Antibody Fv design against ribosomal protein L30

An arginine projects from a helix in the middle of this site, with further arginines nearby and a small hydrophobic patch beside it. The target is 50S ribosomal protein L30 from Gemmatimonadota, possibly just one domain of it. All structures and binding effects described here are computed, and none is measured.

Target sequence: MARNPVVGRQGPGHRAATIPAESEAKTLDVRQTRSSIGHPDTMRRTLRALGIRHHQQTVRVTNTESIRGMLYKVRHLIEVTPA

Starting Fv: VH: EVQLVESGGGLIQPGGSLRLSCVVSGFSIELYAMSWIRQAPGKGLEWVSVIFVSESTKYADSVKGRFTISRDSSQNTLYLQMNSLRAEDTAVYYCARNQGYFDAWGQGTLVTVSS VL: DIQMTQSPSPLSASVGDRVTITCQASQDISDDLNWYQQKPGKAPKLLIHDASKLEAGVPSRFSGSGSGTDFTFTISSLQPEDIATYYCQQDDSDPLTFGGGTKVEIK

Modelled complex:
């Protein structure tokens, strides 16, 4: 068994990230939590435009509409927290 | 049609300053990371700087503290402010769309730093 | 910083020849390796990204392969318009770095 059965399908950390509204936070910490390997090339390119190259890397971004659109495209590969 | 057009190069003495511009059409500069890359005469390619969609920036060690990358999204224009220029900065400077790889390039502008 | 070593340079070949250029990274860069063509007096042009993915509009005689540290760029049948300098570039880590280039000439 590669994973603990209790852990396999839990919470936003394993699924699409919830992106805080602009009113909740002006800046966001974005961390890549899943590898981009095996995913569409557009997701890798979006991560690179944000400054993220590797699994586990974190960048800080401004919570604008355009950034939120980019985060939405990669929401299954990242974790987003208020900064 | 994607087009990138650099300008602002020229001949300058060591210690001088120049500002390069890159006017972009065919895509919105605010939605992509953008870079400057340079090539000394007869030499290879060297990455100089990047500005990400977040406005965060990175620089090659050889230019850090002397060069500043910036952009004006309303004019769809990328800039490189080059201060304290040295002979080793002599190169053709290209602006490029940065997706990790560089899939669109300008034609370049020559900067010559010479006494 | 990741060092990129290209060979051979220079390279002379006849029209119709198979041309092979290699690129070696100083550390594992997965498939984060791109290839460019630069003709004299012109800007570089992206041919291949992510080791083997051909850019739209690039002739199928161009190909790339490799992963990790060792990468190969191939022109299956050299044409006169392929006279250029070819560069590899890694995008695994900042600073982004290029190989020294391989000038391809026709005999």
């Amino acid at each position: 068994m590669a994973r603990n059965p209790v852990v396999g399908r839990q919470g936003p950390g394993h699924r699409a990230a919830t992106i805080p509204a602009e009113s909740e936070a002006k800046t966001l910490d974005v961390r890549q939590t899943r590898s981009s390997i095996g995913h569409p090339d557009t997701m890798r390119r979006t991560l690179r435009a944000l400054g993220i190259r590797h699994h586990q890397q974190t960048v800080r971004v401004t919570n604008t509409e355009s950034i939120r659109g980019m985060l939405y495209k990669v929401r299954h590969l990242i974790e987003v927290t208020p900064a | 049609e994607v087009q990138l057009v650099e300008s602002g190069g020229g001949l300058i003495q060591p210690g001088g300053s120049l500002r390069l511009s890159c006017v972009v059409s065919g895509f919105s500069i605010e939605l992509y990371a953008m870079s400057w890359i340079r090539q000394a005469p007869g030499k290879g390619l060297e990455w100089v700087s990047v500005i990400f969609v977040s406005e965060s920036t990175k620089y090659a060690d050889s230019v850090k503290g002397r060069f500043t990358i910036s952009r004006d999204s309303s004019q769809n224009t990328l800039y490189l402010q080059m201060n304290s220029l040295r002979a080793e900065d002599t190169a053709v400077y290209y602006c490029a769309r940065n997706q990790g790889y560089f899939d669109a390039w300008g034609q370049g502008t020559l900067v010559t730093v010479s006494s | 910083d990741i060092q990129m070593t290209q060979s051979p340079s220079p390279l002379s070949a006849s029209v119709g020849d198979r041309v092979t250029i290699t690129c070696q990274a100083s550390q594992d860069i997965s498939d984060d390796l791109n290839w460019y063509q630069q003709k004299p007096g012109k800007a570089p042009k992206l041919l291949i990204h992510d080791a083997s993915k051909l850019e739209a509009g690039v002739p199928s005689r161009f190909s790339g392969s490799g992963s990790g540290t060792d990468f190969t760029f191939t022109i299956s049948s050299l044409q006169p318009e392929d006279i250029a300098t070819y560069y590899c570039q890694q995008d695994d880590s900042d600073p982004l770095t290029f190989g020294g280039g391989t000038k391809v000439e026709i005999k």

Binder residues are marked HC (heavy chain) or LC (light chain), and unmarked residues belong to the target. Numbering runs sequentially along each chain. Initially, LC aspartates face R44, R48 and R53, while HC CDR-H2 covers A49, L50 and G51. Each mutant is built on, and compared with, the current lead.

Mutant 1. HC N98I, in CDR-H3, is predicted to be harmful. The asparagine has no stable target contact and the mutant cannot be placed reliably, so contacts do not explain the loss.

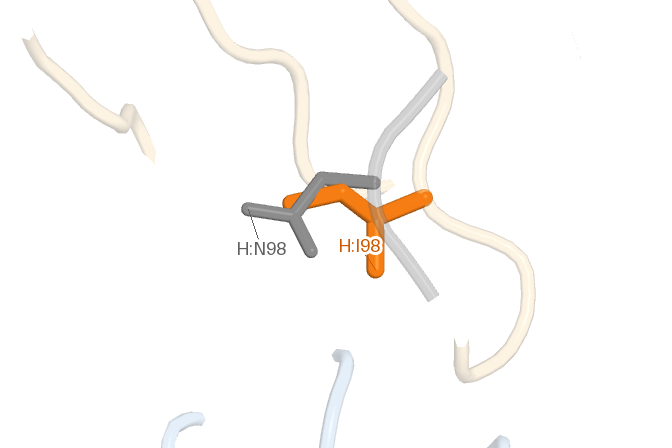
HC N98I, with no target residue close enough to draw; close-ups show old side chains in gray, new ones in orange and target residues in blue. Dashes in these pictures mark polar contacts in a single prediction; only those that persist from model to model count as bonds in the text.

Mutant 2. With HC Q99N, LC D91H and LC S93N, predicted affinity is lower. In the current lead, HC Q99 rests against R45, LC D91 forms a salt bridge with R48, and LC S93 grazes R53. Losing the charge pair may matter in this setting, but the mutant's pose is uncertain.

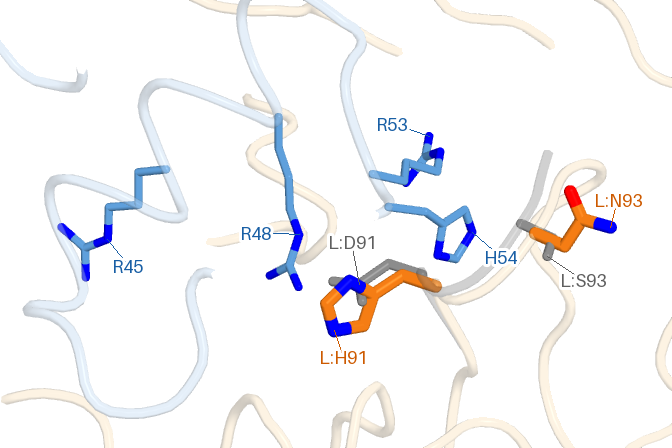
LC D91H and LC S93N with R45, R48, R53 and H54.

Mutant 3. Combining HC F52S, HC S54P and LC S93N is predicted to diminish binding, and no dependable pose emerges. HC F52 normally lies against G51, and HC S54 against V61. Serine would cover less of the exposed glycine, and proline may distort CDR-H2.

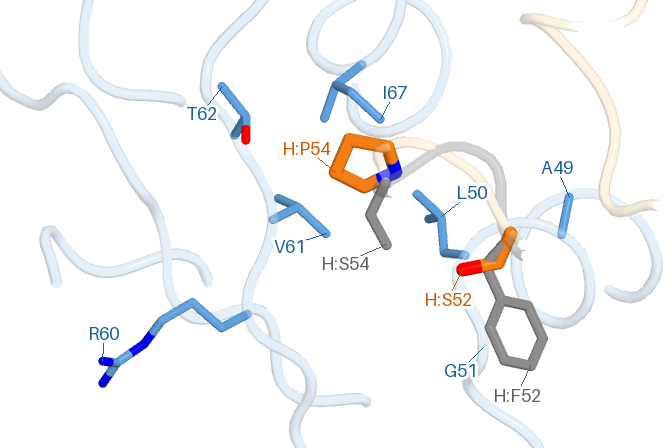
HC F52S and HC S54P, overlaid on the current lead's pose, near A49, L50, G51 and V61.

Mutant 4. HC S54T, HC Q99Y and LC S93T together are predicted to boost binding, and all are carried forward. HC T54 keeps V61 and also reaches L50, plausibly through its extra methyl group. HC Y99 stays against R45 and adds a backbone hydrogen bond with R48, while LC T93 still only brushes R53. The new contacts point to the HC replacements, though neither is tested alone.

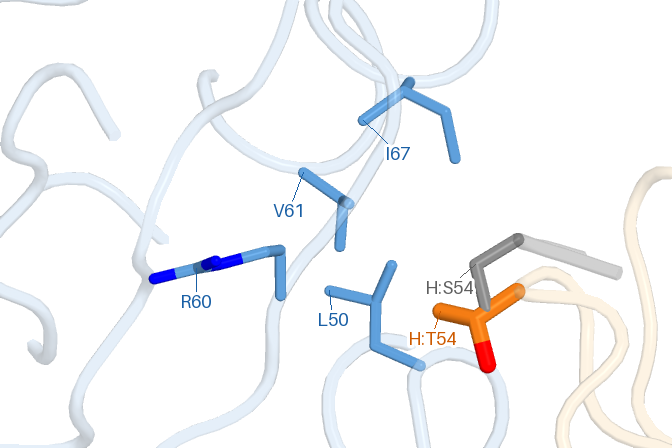
HC S54T with L50, R60, V61 and I67.

Mutant 5. The set HC Y32Q, HC F52D and LC K53N is predicted to be harmful. It removes a light touch on A49, the ring over G51 and a salt bridge to D41, respectively. The new pose is unclear, but lost packing and lost charge pairing could both contribute.

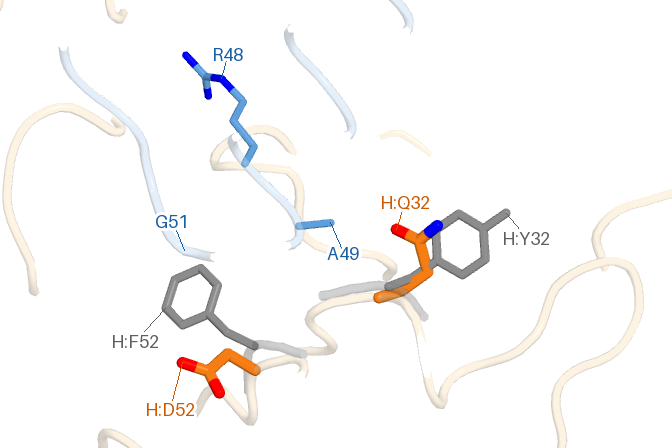
HC F52D and HC Y32Q with R48, A49 and G51.

Mutant 6. Predicted affinity is much lower with HC Y101P, LC H49I and LC K53Y, which yield no trustworthy pose. HC Y101 and the framework residue LC H49 only skim R45 and D41, whereas LC K53 pairs with D41. Proline may reshape CDR-H3 just as that acid loses its partner.

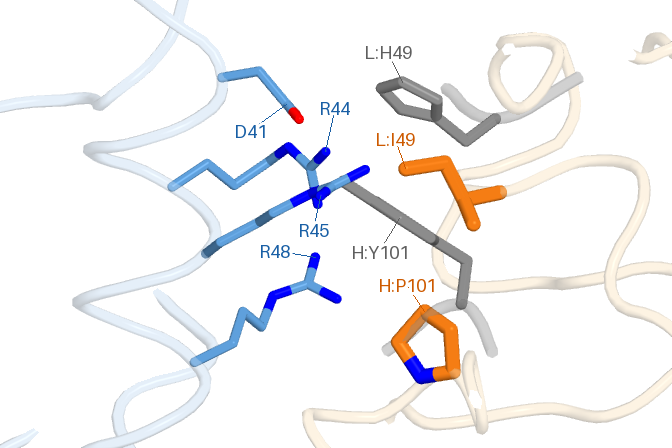
HC Y101P and LC H49I with D41, R44, R45 and R48.

Mutant 7. LC T93N alone is predicted to be harmless, with no real gain, so the current lead stays. Both side chains make only glancing contact with R53, which probably explains the tolerance.

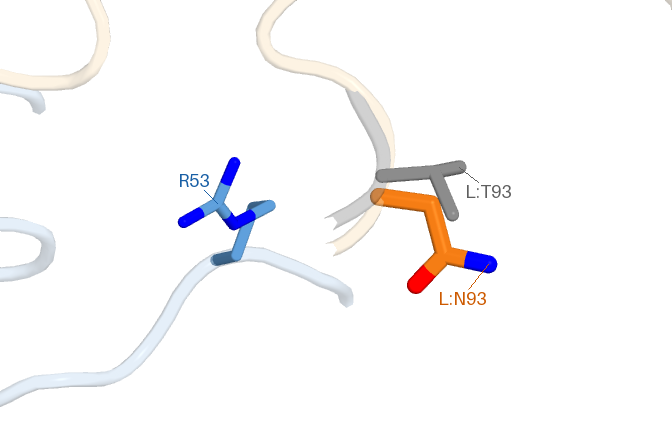
LC T93N beside R53.

Mutant 8. LC D31M, LC T93I and LC D94A are jointly predicted to diminish binding. LC D31 and LC T93 are marginal contacts for R44 and R53, but LC D94 forms a salt bridge with R53. Although the mutant's placement is uncertain, nonpolar groups seem a poor exchange for acids beside these arginines.

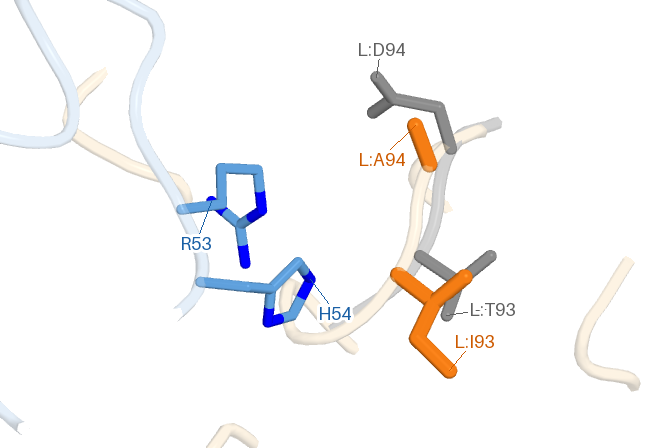
LC T93I and LC D94A with R53 and H54.

Mutant 9. HC A33W with HC F52E and LC D94L is predicted to be very harmful, leaving no reliable pose. Tryptophan may not fit where HC A33, in CDR-H1, just meets R48 and A49. The ring over G51 and the acid paired with R53 also disappear, so the cause cannot be singled out.

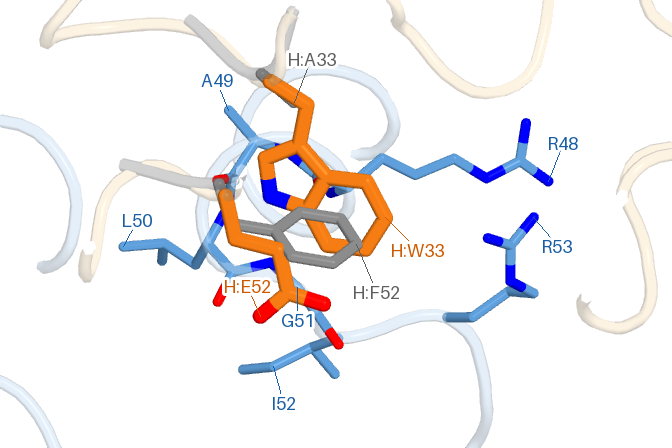
HC A33W and HC F52E, overlaid on the current lead's pose, near R48, A49, G51 and R53.

Mutant 10. For HC Y101W, LC D31P and LC T93N, predicted affinity is higher, and this becomes the current lead. Where tyrosine hardly reaches R45, HC W101 lies against R44 and R45; a broad aromatic ring suits arginine's flat guanidinium group. LC P31, in CDR-L1, trades a faint R44 contact for nonpolar packing on I37. LC N93 still grazes R53 and is neutral in mutant 7, so the gain probably comes from one or both of the others.

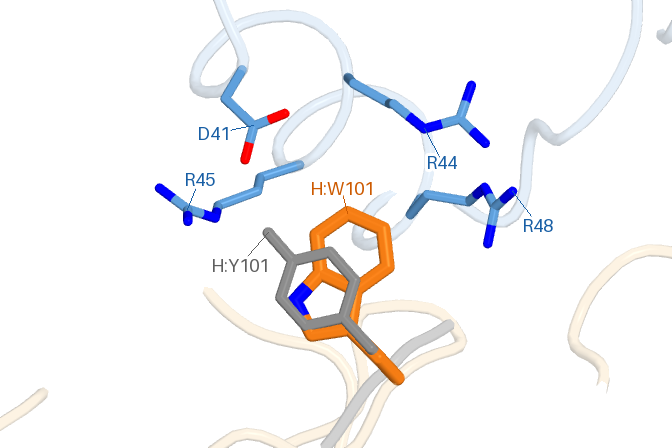
HC Y101W with D41, R44, R45 and R48.

Mutant 11. HC V53F, LC D50Y and LC L96E are predicted to diminish binding sharply. HC V53 nestles against A49 and M70, with a backbone-to-backbone hydrogen bond to A49, and phenylalanine may be too large there. LC D50 sits near the like-charged D41 but pairs with R44, which tyrosine cannot do by charge. LC L96 scarcely meets R53, and without a credible pose the glutamate's effect is unknown.

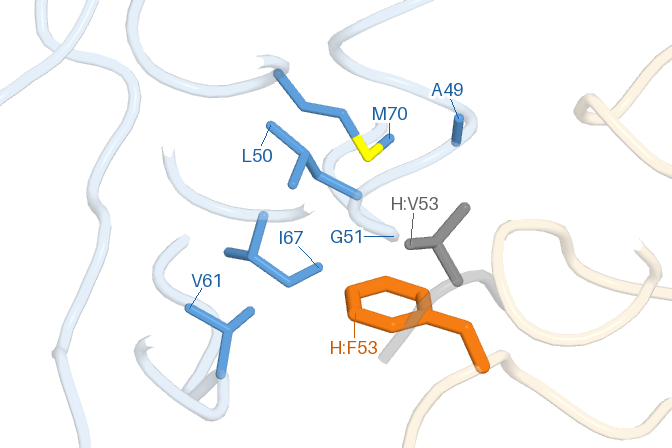
HC V53F with A49, L50, V61, I67 and M70.

Mutant 12. The combination HC Y99N, LC D91H and LC D92N is predicted to be helpful and is kept. HC N99 retains R45 but loses the backbone hydrogen bond with R48. LC H91 exchanges the R48 salt bridge for hydrogen bonds, keeping a backbone bond with R53, and LC N92 preserves the one with H54. Elsewhere, HC V53 gains contact with L50 and HC W101 with D41. HC N99 and LC H91 also appear in the unfavorable mutant 2, so their value seems to depend on the surrounding residues.

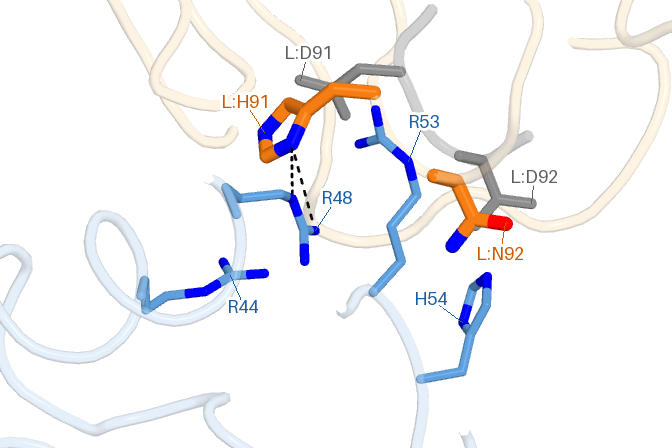
LC D91H and LC D92N with R44, R48, R53 and H54.

Mutant 13. With LC S30A, LC D50Q and LC N92T, predicted affinity is far lower and the pose is unresolved. LC S30 only skims I37, and LC N92 bonds to H54 through backbone. Glutamine at LC 50 would ease repulsion from D41 but forfeit the R44 salt bridge, possibly the greater cost.

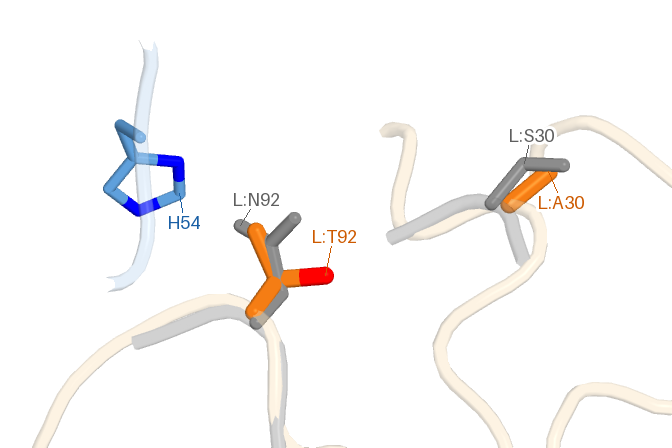
LC N92T and LC S30A, overlaid on the current lead's pose, near H54.

Mutant 14. HC F52A, HC N99D and LC D50Y together are predicted to be strongly harmful. They alter the contacts with A49 and G51, R45, and R44, respectively, and no convincing pose remains. An acid near R45 looks reasonable, but any benefit may be swamped by losing the ring and the R44 salt bridge.

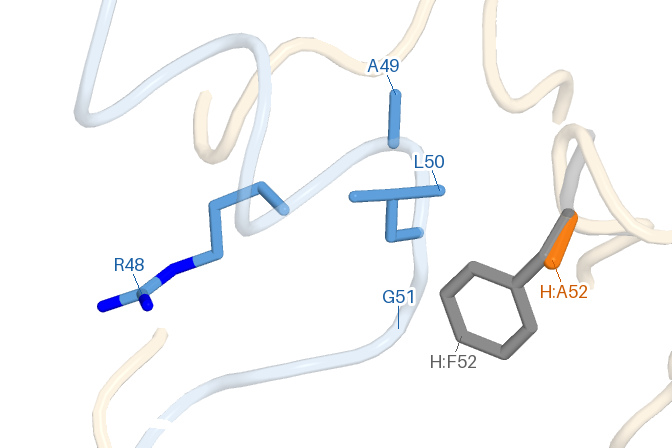
HC F52A, overlaid on the current lead's pose, near R48, A49, L50 and G51.

Mutant 15. LC L96D, in CDR-L3, is predicted to boost binding and is retained. Leucine hardly touches R53, whereas aspartate forms a salt bridge with it, alongside LC D94. As the only replacement here, it can take the credit, most likely through charge complementarity.

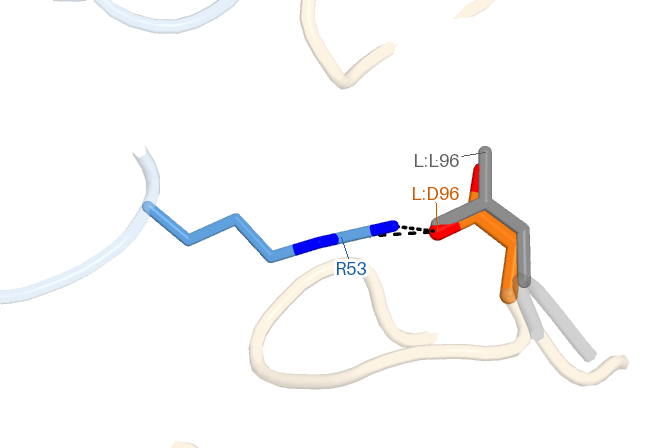
LC L96D beside R53.

The best design overall is mutant 15, with much higher predicted affinity than the start and a confidently modelled interface. It carries HC S54T, Q99N and Y101W, and LC D31P, D91H, D92N, S93N and L96D.

Final Fv: VH: EVQLVESGGGLIQPGGSLRLSCVVSGFSIELYAMSWIRQAPGKGLEWVSVIFVTESTKYADSVKGRFTISRDSSQNTLYLQMNSLRAEDTAVYYCARNNGWFDAWGQGTLVTVSS VL: DIQMTQSPSPLSASVGDRVTITCQASQDISPDLNWYQQKPGKAPKLLIHDASKLEAGVPSRFSGSGSGTDFTFTISSLQPEDIATYYCQQHNNDPDTFGGGTKVEIK

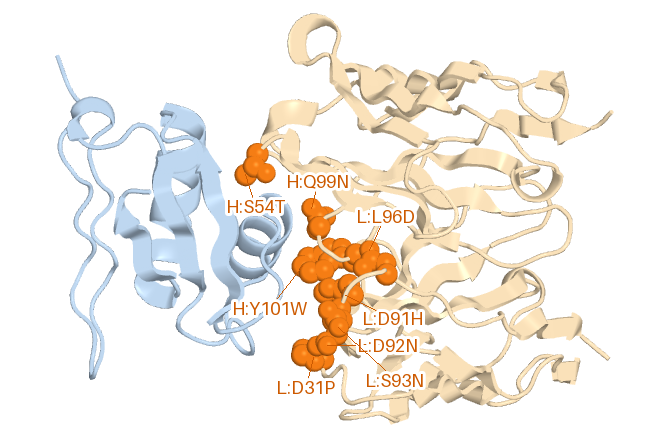
The final complex, with the target pale blue, the binder pale orange and side chains that differ from the start as orange spheres.

The predictions favor acids placed against the arginines: LC D32 for R44 and R48, LC D50 for R44, and LC D94 and D96 for R53. Hydrogen bonds from LC H91 and N92 can stand in for aspartates, while LC K53 and H49 attend to D41. On the hydrophobic patch, the models favor an aromatic at HC 52 and compact branched side chains at HC 53 and 54. A broad ring at HC 101 covers R45, LC P31 meets I37, and LC 93 accepts small polar residues.

The predictions disfavor replacing HC F52, LC D50, LC K53 or LC D94, adding bulk at HC 33 or 53, and putting proline at HC 54 or 101, although these warnings all come from combined replacements. Only HC N98I is predicted to be harmful in isolation, despite the asparagine's lack of a stable target contact.